Student: The target is BolA, a bacterial DNA-binding transcriptional regulator. Where does the starting antibody Fv sit on it?

Target: MTTTTTRKDSIQSKLLHALAPVHLDVENESRMHSVPVGSETHFKVLVVSEAFRGLSPVERHRRVNEILREEFRAGLHALTIRAMTPDEWERQGGAGFQSPACLGGSKADPGAKSG

Starting design: VH: EVQLVESGGGLVQPGGSLRLSCAASGFTFSDSEMHWVRQAPGKGLEWVASIDPYSRKTYYADSVKGRFTISADTSKNTAYLQMNSLRAEDTAVYYCARTEVPEWGQPIIYYWGQGTLVTVSS VL: DIQMTQSPSSLSASVGDRVTITCRASQSIFSFLAWYQQKPGKAPKLLIYSASTLQSGVPSRFSGSRSGTDFTLTISSLQPEDFATYYCQQSFSYPYTFGEGTKVEIK

Predicted structure:
């Protein structure tokens, strides 16, 4: 019996194969956008790989987009990409999907922020 | 705020040389690509060259390969376009531009300078 | 190289008209397309990126769409400040290429 492969699974598989990352997070964020319910059009990726050494942020972004070109053909519309080398990731304290301007995945109500 | 200011344009004879500068401020210069895009009088936009200041990789339009050199000085937040063997068809306003990486999607040329005019005339 | 064929080269329209401008890529660029507006003597201004995503601060009367290698910029109700030249640009691969431009003029 074969299971249905989601776009999340396909993205994970392709990035694992192409970049051999030491850390990889893939999250479907489509429902945060004006798209039909159940869409697989918007994804956030955090990928930590030695393969990014010597590449600028723009070059890393393009490398990830190229690896995923069949996904773009099949309906992937947009990515948020955090691509870093292992030592860059360690300097950031092993940060996950958190970005300074775009944290949307909090378990808590945004209004419950102490402060 | 991000600002791009071009300089170095002027009148030059065919076969001559000119160096354009693009002083950038308001961002970490090494994070993204810088571009030169030109527009001949009454004509459309033509991409000329790009550099990634981090990796130093450079890219050129076929029309300028071998004659133009893009470079960057990250300590000065400045990109340059060295233009050699200039021809009349190089006459244009030259814009400096910078790629921004949006939250969603792909890198995109977002910030533009006001342009500097290069006139190549005999 | 990827050629971007933009049409029409010019059009005349009245305030309030619906305006449609098209670009065709010579090969697949997926959604790696931007639309720019340029007024005389000014630098281009980004309107749409990723084929259909409206840039912040751009009026909602602007929209973009993609069907395969065909891309469309639509202005739903033309305003006086929209008389300008519009360019598409692909950013999928170097060399980056622009369409030839569409001048939108007062009828």

Tutor: It covers a helical face running from P57 to R73 and the neighbouring strands around F43 and L79. All structures and binding effects here are computed, not measured. Binder residues carry VH or VL, unlabelled residues are BolA's, and numbering is sequential along each chain. Each step is compared with the reference, the best design so far.

Student: The first step is VH E100S, in CDR-H3, where the glutamate has no stable partner on BolA. What happens?

Tutor: Predicted affinity increases, and this becomes the reference. The serine hydrogen-bonds to D109 and rests against it and P110, in BolA's C-terminal tail. The pose shifts, bringing VH D31 and VH R98 to G104, and VH P102 to P110. Removing a negative charge probably lets the acidic D109 approach.

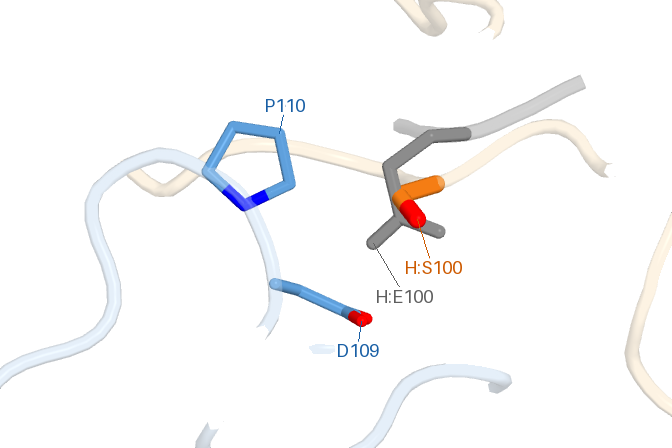
VH E100S is shown with D109 and P110, the old side chain in gray, the new in orange and target residues in blue. Dashes in these pictures mark polar contacts in a single prediction; the text follows the consensus of the predictions, so the two can differ.

Student: What about VH D52R + VL F30L? The CDR-H2 aspartate hydrogen-bonds to S56 and lies against the similarly charged E59, while the CDR-L1 phenylalanine touches F72 and R73.

Tutor: The pair ranks far worse and is dropped. No reliable pose emerges, so contacts cannot explain it. Arginine might crowd the site despite complementing E59, or leucine might cover the helix less well.

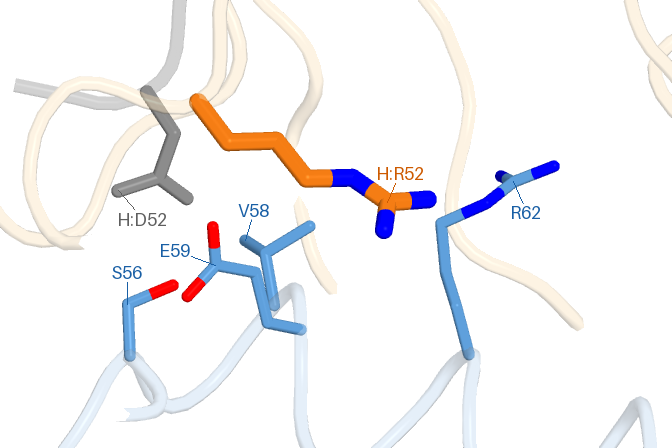
VH D52R is shown with S56, V58, E59 and R62.

Student: VL F32, in CDR-L1, lies against N65 and F72. How does VL F32Y fare?

Tutor: It is predicted to bind much more weakly, so phenylalanine stays. Tyrosine hydrogen-bonds to N65 but loses the packing, and VH D31 and VH R98 lose their hold on G104. This spot seems to suit a nonpolar ring, with the hydrogen bond a poor exchange.

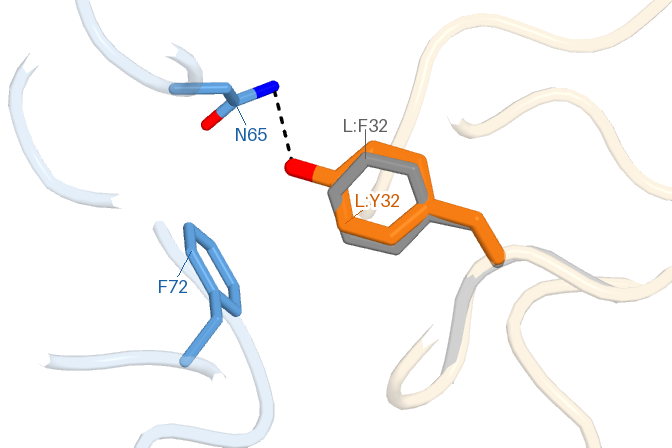
VL F32Y appears beside N65 and F72.

Student: And VH E103P? This CDR-H3 glutamate touches BolA's P100, and its backbone hydrogen-bonds to T80.

Tutor: That is expected to hurt, and it is not kept. Proline preserves both contacts, but the backbone hydrogen bond between VH G105 and L79 disappears, as do VL contacts with H77 and P110. Its rigid ring may distort the loop where it meets the strand.

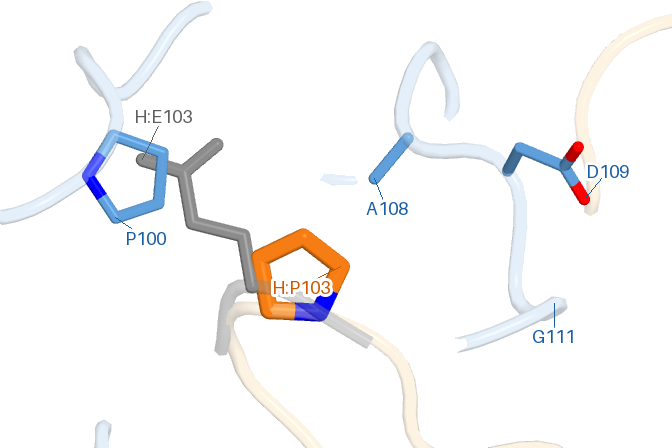
VH E103P is drawn with the target's P100, A108, D109 and G111.

Student: VH Y54, in CDR-H2, rests on BolA's G54, L55 and S56. What does VH Y54F do?

Tutor: Predicted affinity is about the same, and the reference stands. Phenylalanine covers the same residues, suggesting that the hydroxyl contributes little, although some contacts elsewhere drop away.

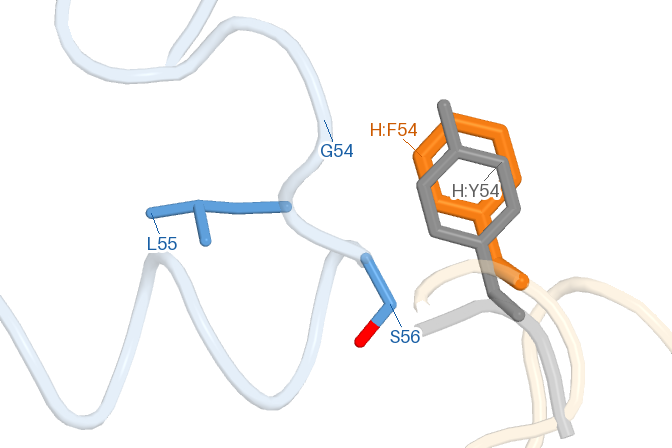
VH Y54F appears with the target's G54, L55 and S56.

Student: Next is VH P102V + VL S31Q. The CDR-H3 proline touches P110, and the CDR-L1 serine hydrogen-bonds to the backbone of H77.

Tutor: The predicted effect is strongly negative, so neither is kept. Valine still meets P110, but glutamine only grazes H77, A78 and L79. The pose shifts: VH E103 gains a salt bridge to R82, while packing by VH T99 on V58 and VH D52 on E59 is lost. The rearrangement may cost more than it gains, and either substitution could cause it.

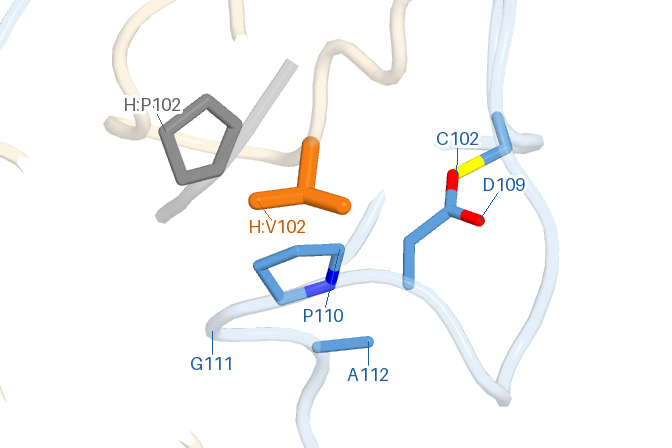
VH P102V is shown near D109, P110 and G111, with the old binder laid onto the new pose.

Student: VL Y94, in CDR-L3, only brushes R62. What comes of VL Y94N?

Tutor: It is predicted to bind more tightly and joins VH E100S in the reference. Asparagine makes no lasting contact itself, but VL Y96 now packs against R62. Removing the bulky ring may let that neighbour settle.

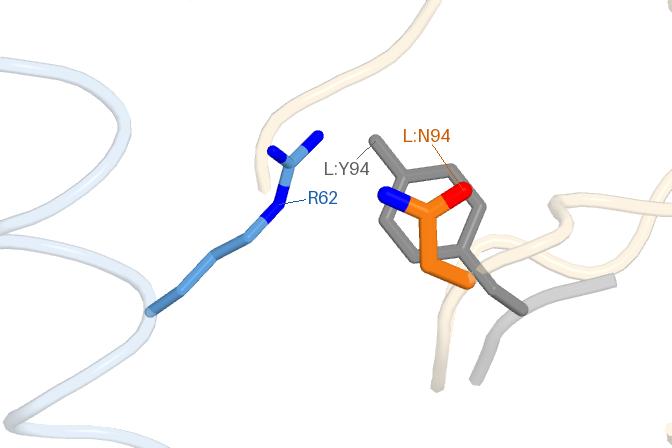
VL Y94N is drawn with R62.

Student: How about VH S30D, at a CDR-H1 serine with no regular target contact?

Tutor: It ranks about level, so serine stays. Aspartate finds no partner either, which probably explains why the charge matters little.

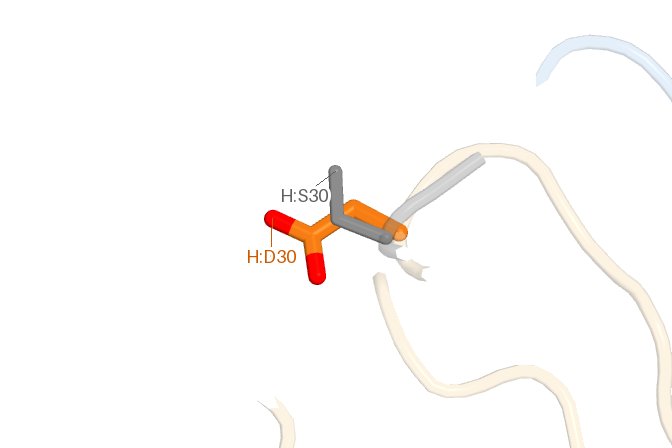
VH S30D is shown with no target residue close enough to draw.

Student: Then comes VH P53L + VL F92L. The CDR-H2 proline has no consistent contact, and the CDR-L3 phenylalanine just reaches R69.

Tutor: Together they are expected to help, and both enter the reference. Neither leucine steadily touches BolA. VL S31 regains a hydrogen bond to the H77 backbone that lapses with VL Y94N, while VH R98 loses a salt bridge to D109. These contacts don't clearly explain the gain, and neither substitution can be credited alone.

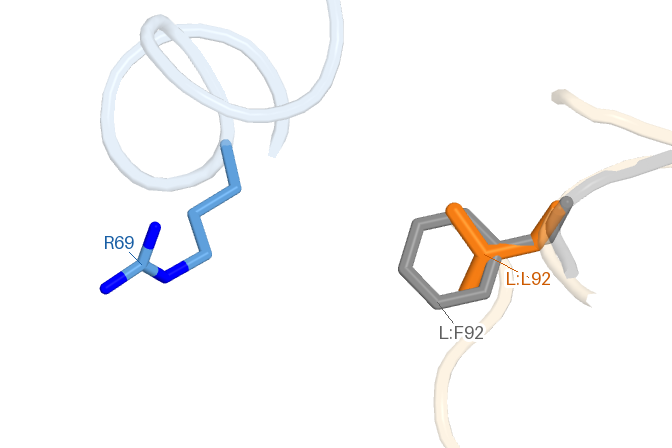
VL F92L appears with R69.

Student: VH Y111, in CDR-H3, hydrogen-bonds to S106 and D109 and lies against A108 and D109. What about VH Y111R?

Tutor: The predicted effect is roughly neutral, and tyrosine stays. Arginine merely skims A108, so the tyrosine's contacts seem dispensable, unless longer-range attraction to D109 compensates.

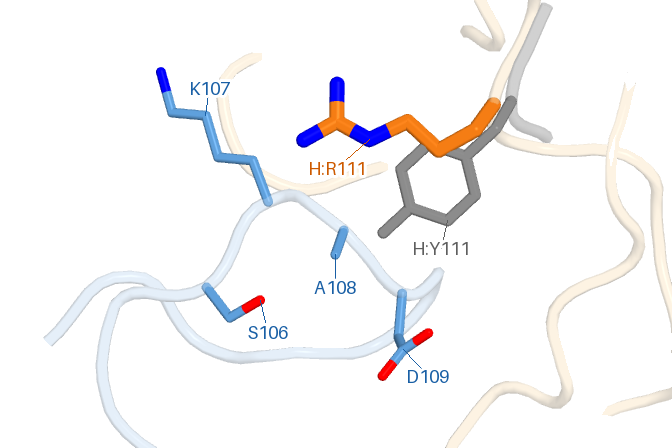
VH Y111R is shown with S106, K107, A108 and D109.

Student: And VH Y54S + VL S50R? The tyrosine covers G54, L55 and S56, while the CDR-L2 serine lightly touches H77.

Tutor: Predicted affinity decreases, leaving the reference unchanged. Arginine hydrogen-bonds to H77 and packs against it and A78, but the new serine reaches only S56, and VH K57 loses its salt bridge to E59. Since phenylalanine is tolerated here, losing the ring is a plausible cause, though the arginine may contribute.

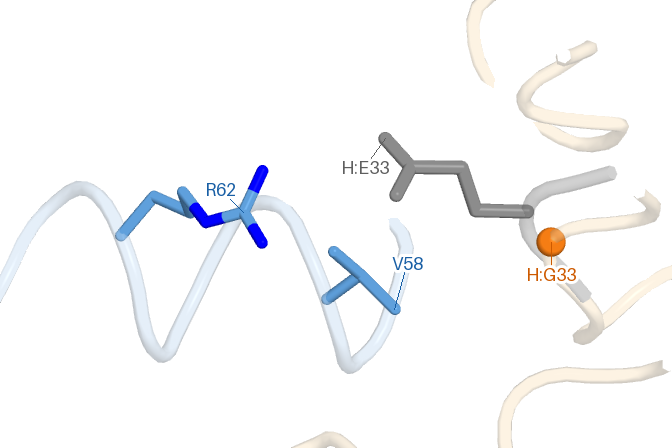
VH Y54S is drawn with the target's G54, L55, S56 and E59.

Student: What happens with VH D52P + VH I108T? The aspartate contacts S56 and E59, and the CDR-H3 isoleucine rests on P110.

Tutor: This design is predicted to bind far more weakly and is set aside. Neither new residue holds a contact, and the Fv sits differently. Proline cannot replace the hydrogen bond to S56, and threonine offers P110 less nonpolar surface; either could matter.

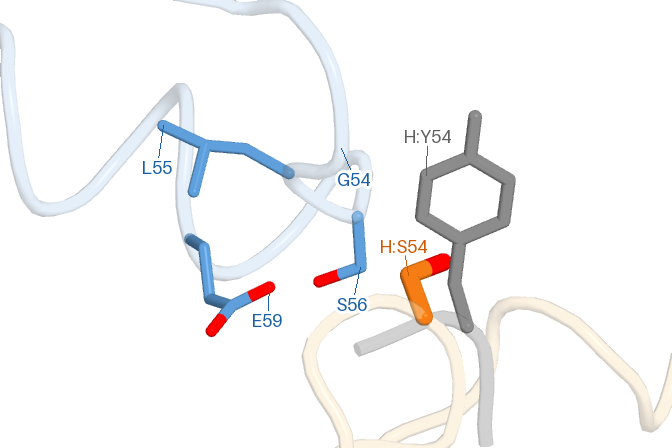
VH D52P appears with S56 and E59.

Student: Consider VH E33R + VL Y49F. The glutamate contacts V58 and R62, while the framework tyrosine touches P110 and hydrogen-bonds to the backbone of G111.

Tutor: Before that pair comes another step at the same position, which belongs directly after VH Y111R and shares this reference: VH E33G + VL S52D. The CDR-H1 glutamate packs against V58 and forms a salt bridge with R62, and the CDR-L2 serine hardly reaches H77. It ranks much worse and is dropped. With no dependable pose, loss of the salt bridge is only a possible explanation.

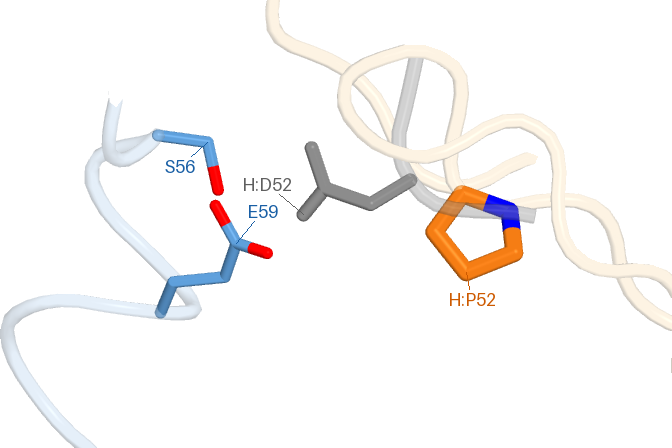
The close-up of VH D52P shows S56 and E59.

Student: And VH E33R + VL Y49F itself?

Tutor: Predicted affinity decreases sharply, and the reference holds. Arginine still touches V58 but puts a positive charge beside R62, while phenylalanine keeps P110 and loses the G111 bond. Repulsion is a likely cause, though the substitutions are not separated.

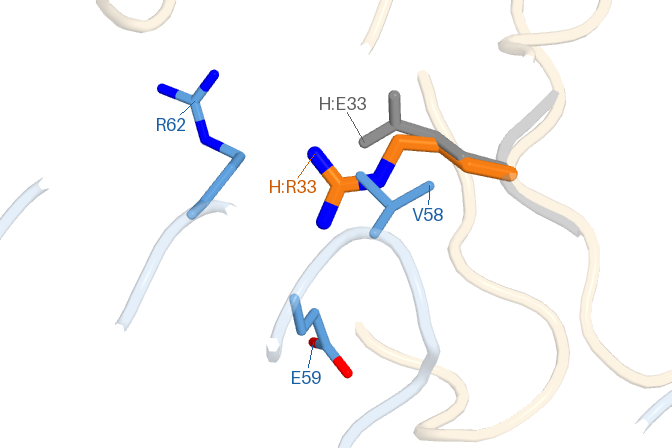
VH E33R is shown with V58, E59 and R62.

Student: Which design is best overall?

Tutor: The one carrying VH P53L + VH E100S + VL F92L + VL Y94N. It ranks far better than the start, with a confidently predicted interface.

Final design: VH: EVQLVESGGGLVQPGGSLRLSCAASGFTFSDSEMHWVRQAPGKGLEWVASIDLYSRKTYYADSVKGRFTISADTSKNTAYLQMNSLRAEDTAVYYCARTSVPEWGQPIIYYWGQGTLVTVSS VL: DIQMTQSPSSLSASVGDRVTITCRASQSIFSFLAWYQQKPGKAPKLLIYSASTLQSGVPSRFSGSRSGTDFTLTISSLQPEDFATYYCQQSLSNPYTFGEGTKVEIK

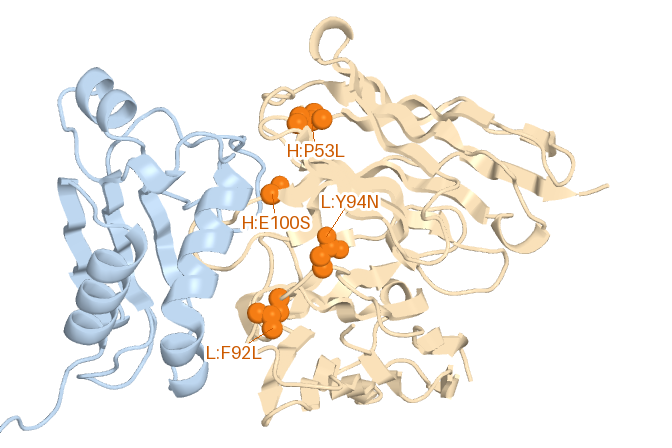
The final complex shows BolA in pale blue and the binder in pale orange, with side chains that differ from the start as orange spheres.

Student: So what does BolA want from a binder?

Tutor: The predictions favor a small, neutral residue like VH S100 beside D109 and P110, and a plain aromatic ring at VL F32 against N65 and F72. VH W104 packs broadly across the strands, though no step tests it, and VH G105 pairs with the L79 backbone. Paired substitutions suggest, less firmly, keeping acidic VH E33 opposite R62, the VH D52 hydrogen bond to S56, and rings at VH Y54 and VL F30. Smaller side chains appear to suit the rim of CDR-L3. The predictions argue against proline at VH E103, a hydroxyl on VL F32 and, probably, positive charge beside R62.